# Nanobody variants against Lactobacillus carbamate kinase

The starting design was a 119-residue nanobody that sat against strands and an adjoining helix of a Lactobacillus carbamate kinase.

Target sequence: MAEDINADELVILTTVDNAYLNYRKEDQQTIVKVTVDQLKQYLNEGHFVEGSMKPKIEAAIEFTEKTGNSTIITSLKNAAKLNDGVGTIVYN

Starting nanobody: EVQLVESGGGLVQPGRSLTLSCAASGFPFSTSLVGWYRQAPGKQRELVAAIWGDETGYADSVKGRFTISRDNAKNSIYLQMNSLRPEDTALYYCARHPGEVMRPASAYWGQGTQVTVSS

Computed backbone of the complex, before any changes:
């Protein structure tokens, strides 16, 4: 337990609380917890806007794939409360 | 070169207030993600408060008692600490996080300033 304190999670900040499918559409869905493989599929399907969420999704995939550690995408307000399971959590 | 220099720590009685200051240089100050962390003996360093542009975030243990602020003209970040409790005793660090990413391993840290809350 104490030996795991060096595990390093990545928190990527956005102006929104989560990543979303179909952002700003009638069928918008919140991404809460998602594997790298599923997130790659959503990325290839074009769910994320260039110059905003898309680079953050790409960074999350890269980090979690290379390190095995989770990445969290969320707002600064929620980032201060990470132990409450906030935001979009990307895991392997 | 990024430099962060904390000041304002000290010994205070419970219920009193302190203001911590962090003089910052070497990075685009007004748009950077900066914050205060603290580390009590034998504990992990924990986030206290952070500011990024107009956004702020606070740990639940300090919300309502502590306020982070930024003075862009002075390149300084402040932590106003009210209603101090013995459990706030810790070494307080100013930190700058490159980019939009909160990751302690890649942060720039000051030397810390000690806050001791004791009768």
């Amino acid at each position: 337990m104490a030996e795991d304190i060096n595990a390093d999670e990545l928190v990527i900040l956005t102006t929104v609380d989560n990543a979303y499918l179909n952002y700003r559409k009638e069928d918008q869905q919140t991404i809460v917890k998602v594997t790298v493989d599923q997130l790659k599929q959503y990325l290839n399907e074009g769910h994320f806007v260039e110059g905003s969420m898309k680079p953050k999704i790409e960074a999350a995939i890269e980090f979690t794939e290379k390190t095995g550690n989770s990445t969290i995408i969320t707002s600064l307000k929620n980032a201060a409360k990470l132990n409450d399971g906030v935001g979009t959590i990307v895991y392997n | 070169e990024v430099q962060l220099v904390e000041s304002g720590g000290g010994l205070v009685q419970p219920g009193r207030s302190l203001t911590l200051s962090c003089a910052a240089s070497g990075f685009p100050f007004s748009t950077s993600l900066v914050g205060w962390y603290r580390q009590a003996p034998g504990k992990q360093r924990e986030l206290v408060a952070a500011i990024w542009g107009d956004e702020t975030g606070y740990a639940d243990s300090v919300k309502g008692r502590f306020t982070i602020s930024r003075d862009n003209a002075k390149n300084s970040i402040y932590l106003q600490m009210n209603s101090l409790r013995p459990e706030d005793t810790a070494l307080y660090y100013c930190a700058r996080h490159p980019g939009e990413v909160m990751r302690p391993a890649s942060a720039y840290w000051g030397q810390g300033t000690q806050v001791t809350v004791s009768s």

All structures and outcomes here were computed predictions, untested by experiment. Numbering runs sequentially along each chain, without an antibody scheme, and residues are the binder's unless marked as the target's.

In CDR3, E100 and M102 made backbone hydrogen bonds with target L13 and V11, respectively, and E100 formed a salt bridge with target K56. V101 and R103 lay against target L10, with R103 also reaching target F63. L33 in CDR1 and A50, W52 and E55 in CDR2 covered the hydrophobic pair of target L13 and L76, while framework L47 rested on target A80.

1. The Y58V substitution was predicted to be about neutral for affinity. This CDR2 position only grazed target A80 and K81 with either side chain, suggesting that the aromatic ring added little. The starting design remained the incumbent, the best design so far.

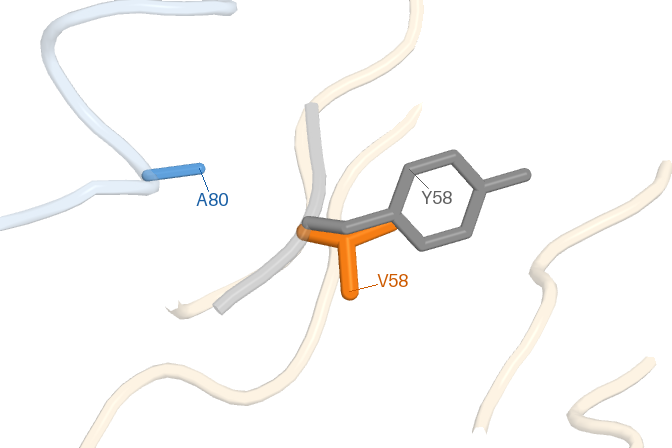
Y58V near target A80, with the old side chain in gray, the new one in orange and the target in blue. The close-ups each come from a single predicted structure, whose polar contacts are dashed; a bond that most other predictions lack is treated as absent in the text.

2. For mutant E55M/R103K, predicted affinity decreased relative to the incumbent. E55 had leaned on target L76, and R103 on target L10 and F63. The mutant could not be placed reliably, so its contacts were unknown and neither mutation could be blamed alone.

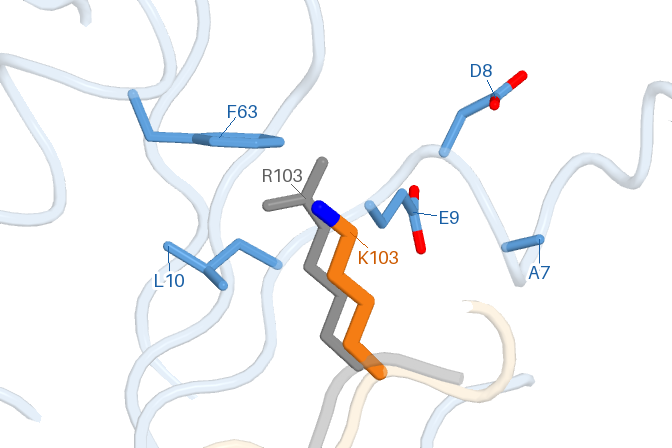
R103K with target A7, D8, E9, L10 and F63.

3. W52R strengthened predicted binding, and this mutant became the incumbent. Arginine lay against target L13, as tryptophan had. Its aliphatic stem can cover a leucine while its charged tip stays in water, but the unchanged contact did not explain the gain.

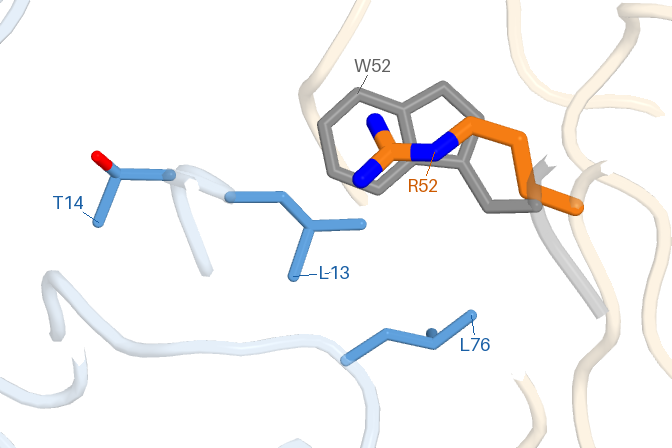
W52R with target L13, T14 and L76.

4. The T31I/A105G substitutions reduced predicted affinity. Position 31 in CDR1 had no lasting contact before or after, whereas position 105 in CDR3 lost its contact with target E3. That made A105G the likelier cause, although this pair could not establish it.

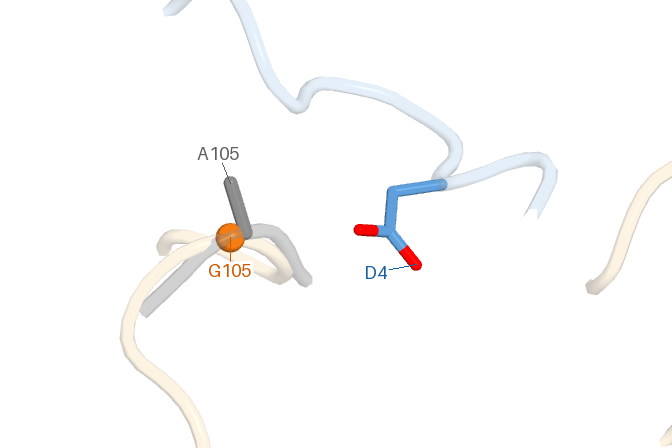
A105G near target D4, with the old binder laid onto the new pose.

5. For mutant R52Q, predicted affinity roughly matched the incumbent's. Glutamine only brushed target L13 and L76, while L47 gained contact with target A79. A positive charge at position 52 therefore seemed dispensable, though R52 was retained.

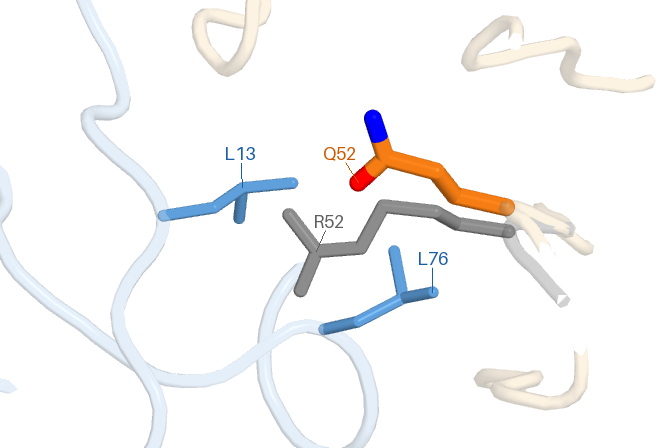
R52Q with target L13 and L76.

6. Y58F/A59G weakened modelled binding. Without its hydroxyl, residue 58 lost faint contacts with target K77 and K81, and both CDR2 positions still skimmed target A80. Since valine had been tolerated at 58, extra backbone flexibility from glycine was a plausible but unisolated cause.

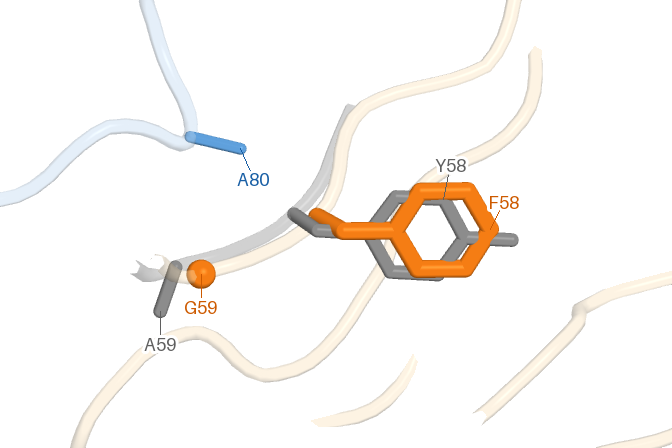
Y58F/A59G with target A80.

7. The E55F substitution reduced computed affinity. Glutamate had sat against target L76, but phenylalanine hardly reached it, and a new contact between L47 and target A79 did not compensate. A neighbouring leucine was evidently not enough to make this CDR2 site suit an aromatic ring.

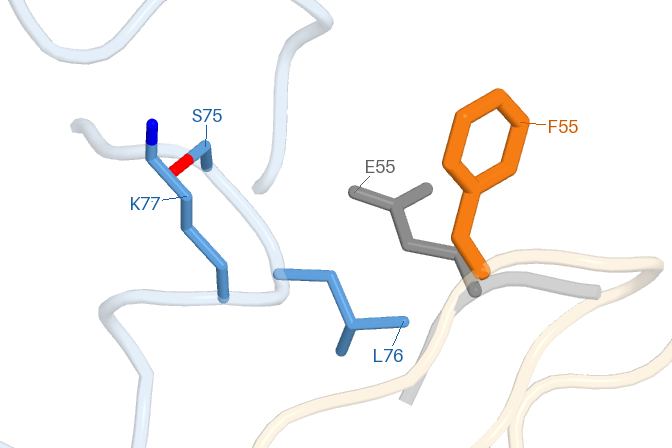
E55F with target S75, L76 and K77.

8. For mutant M102V, predicted affinity fell far below the incumbent's. Valine kept the backbone hydrogen bond to target V11 and the contact with target L13, and also packed against target V11. The contacts thus did not explain the loss; possibly the shorter side chain filled this hydrophobic site poorly.

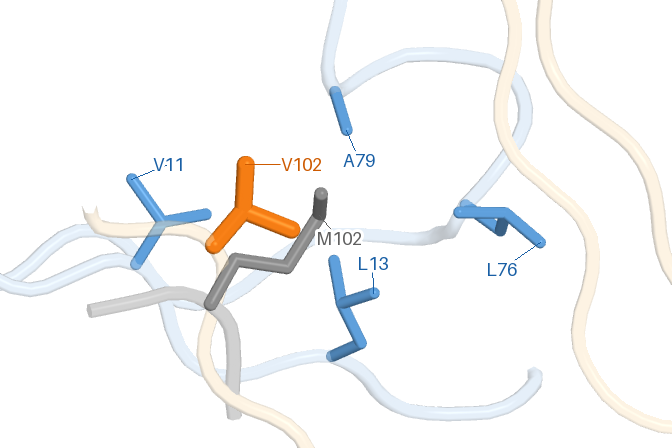
M102V with target V11, L13, L76 and A79.

9. A105G alone weakened predicted binding. The contact with target E3 again disappeared, and nothing steady replaced it. Removing the methyl group probably cost packing and loosened CDR3, which could also account for the result with T31I/A105G.

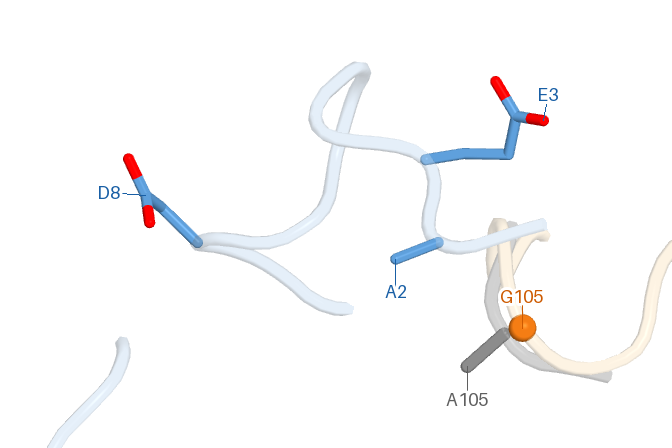
A105G with target A2, E3 and D8.

10. The R52L/E100V substitutions reduced predicted affinity. V100 kept the backbone hydrogen bond to target L13 and packed against that residue, but could not form the salt bridge to target K56. Residue 52 left target L13 and merely grazed target L76, while V101 lost target I12. The missing charge pair may have mattered, but its effect was not separated from these other losses.

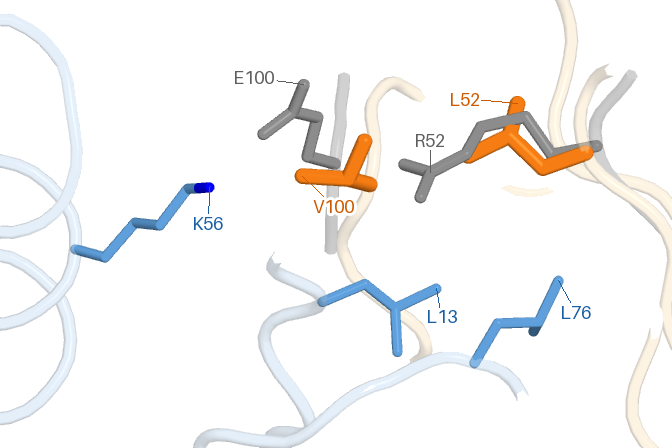
R52L/E100V with target L13, K56 and L76.

11. For mutant A50K/E100M, computed affinity dropped far below the incumbent's, and no dependable pose emerged. Methionine removed the charge that had paired with target K56, and lysine put a long, charged chain where alanine had lightly touched target L76. Either could have disrupted the interface.

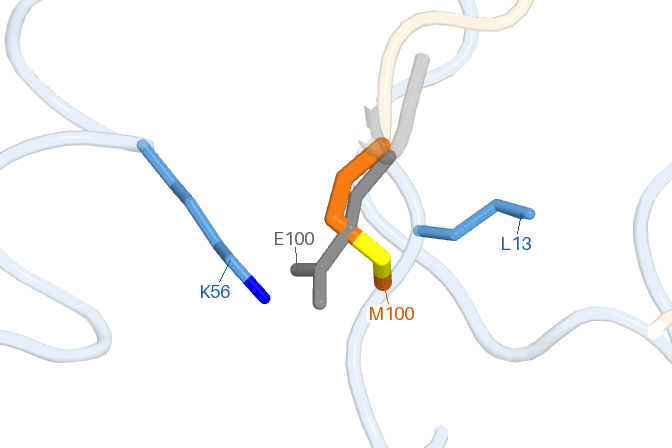
E100M with target L13 and K56, the mutant laid onto the earlier design's pose.

12. A50P/R103K weakened modelled binding and shifted the pose. Proline sat more closely against target L76 than alanine had, while K103 kept target L10 but lost target F63. Arginine's flat guanidinium group may suit that aromatic ring better. Both mutants carrying R103K had fared worse, though each included another mutation.

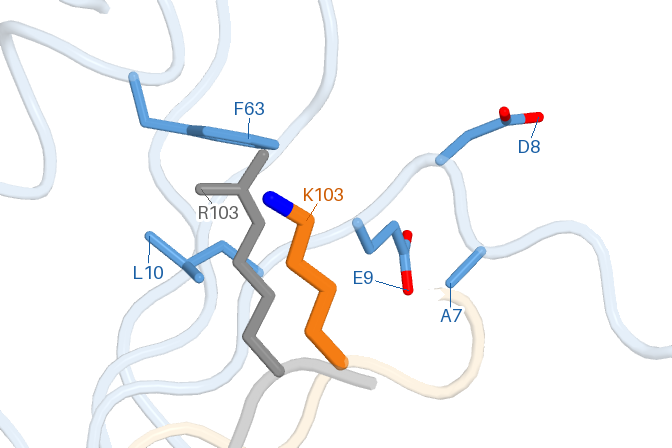
R103K alongside target D8, L10 and F63.

13. The G57N substitution greatly reduced predicted affinity. This CDR2 glycine had just skimmed target L76 and K77, and the mutant had no convincing placement. There may have been no room for a side chain beside the helix, or the loop may have needed a backbone shape that favors glycine.

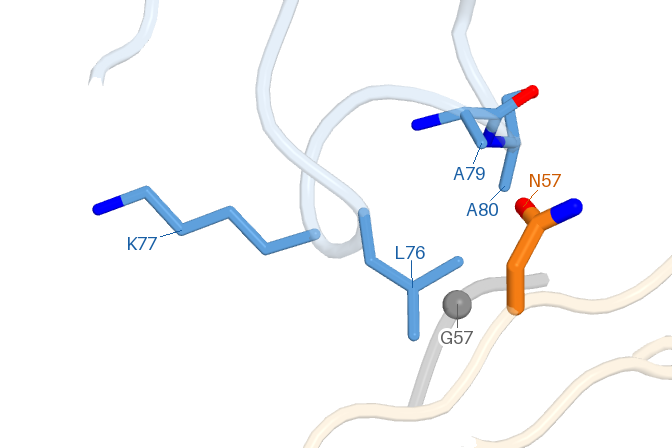
G57N with target L76, K77, A79 and A80.

14. For mutant E55I, predicted affinity decreased sharply relative to the incumbent. The pose was too uncertain to show what replaced glutamate's contact with target L76. Together with E55F and the pair containing E55M, this suggested that hydrophobic replacements were unsuitable, perhaps because the side chain's tip faced water.

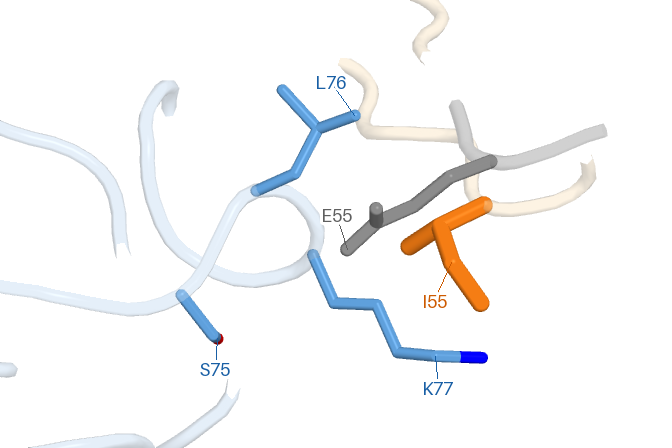
E55I with target S75, L76 and K77.

15. T56L/P104M left predicted binding about as it was, and neither mutation was kept. Residue 56 in CDR2 still brushed target L76 and K77, while residue 104 in CDR3 traded a glancing contact with target D8 for one with target E3. Both appeared too peripheral to bury the added hydrophobic surface.

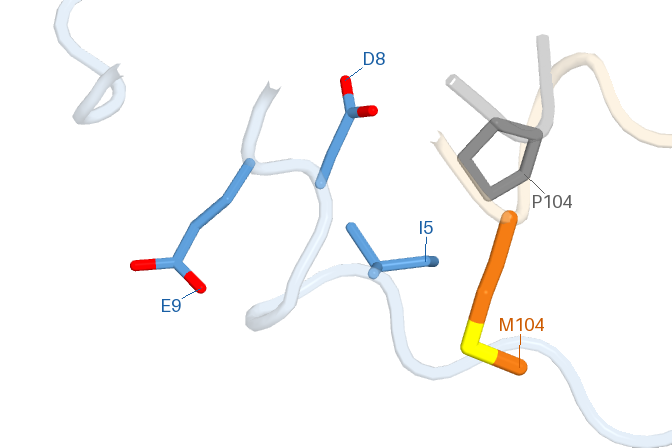
P104M with target I5, D8 and E9.

16. The M102I substitution enhanced predicted affinity and joined W52R in the incumbent. Isoleucine preserved both the backbone hydrogen bond to target V11 and the packing against target L13, so the contacts alone gave no explanation. Valine is also beta-branched, which made branching an unlikely reason for its poor result. Isoleucine may have supplied the bulk valine lacked, with less flexibility than methionine.

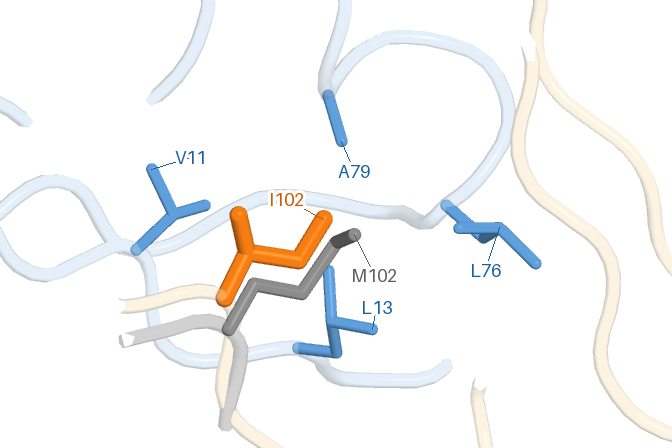
M102I with target V11, L13, L76 and A79.

17. For mutant L33V/R52W, predicted affinity increased relative to the incumbent, and both mutations were kept. R52 had by then only grazed target L76, whereas tryptophan lay against target L13 and T14. V33 kept target L13 but gave up target L76, against which A50 now packed. A105 gained target D8 and framework W109 gained target I5, while framework D60 lost target K81. Arginine had outranked tryptophan earlier, so the smaller V33 may have let the ring settle better, although I102 had also changed the background.

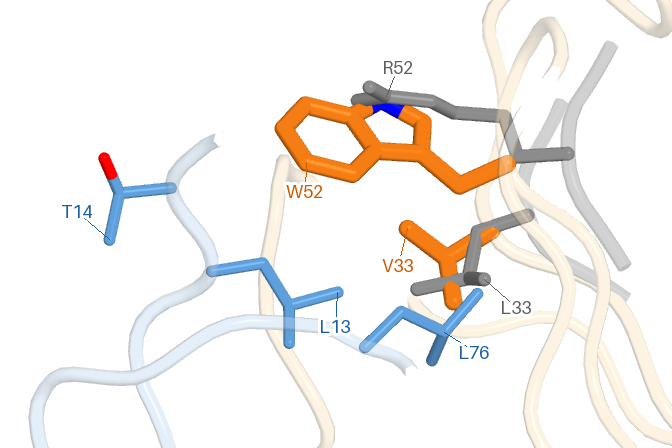
L33V/R52W with target L13, T14 and L76.

The best design overall was L33V/M102I, with position 52 back at its starting tryptophan. It ranked far above the start in the predictions, and its interface was modelled with confidence.

Final nanobody: EVQLVESGGGLVQPGRSLTLSCAASGFPFSTSVVGWYRQAPGKQRELVAAIWGDETGYADSVKGRFTISRDNAKNSIYLQMNSLRPEDTALYYCARHPGEVIRPASAYWGQGTQVTVSS

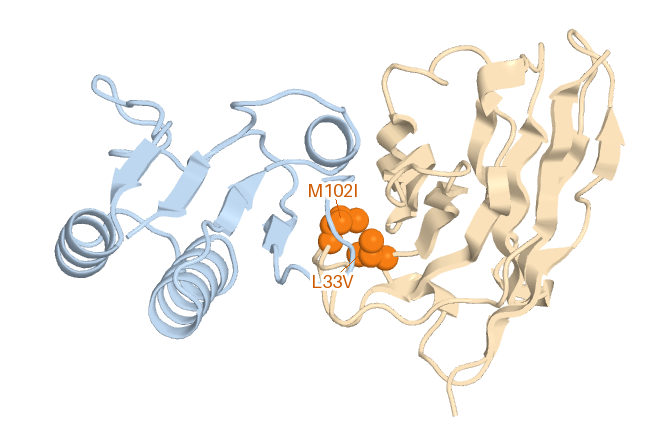
The final complex, with the target in pale blue, the binder in pale orange and the L33V/M102I side chains as orange spheres.

## What this target wants from a binder

The predictions favored a CDR3 that paired its backbone with target V11 and L13 through positions 102 and 100. The clearest side-chain preference was at 102, where isoleucine beat methionine and valine fell far behind. The best design also kept V101 against target L10 and I12, an acidic E100 for target K56, and R103 against target L10 and F63 with a salt bridge to target D8. Support for E100 and R103 came only from double mutants.

Over target L13 and L76, the favored arrangement combined compact V33 and A50 with aromatic W52. Framework residues extended the interface, with L47 on target A80 and R45 and W109 on target I5, and the backbone of A59 in CDR2 hydrogen-bonded to target A80.

The predictions disfavored hydrophobic replacements for E55, asparagine at 57 and glycine at 105, and less certainly glycine at 59 and lysine or proline at 50. Y58V and T56L/P104M were tolerated but offered no gain.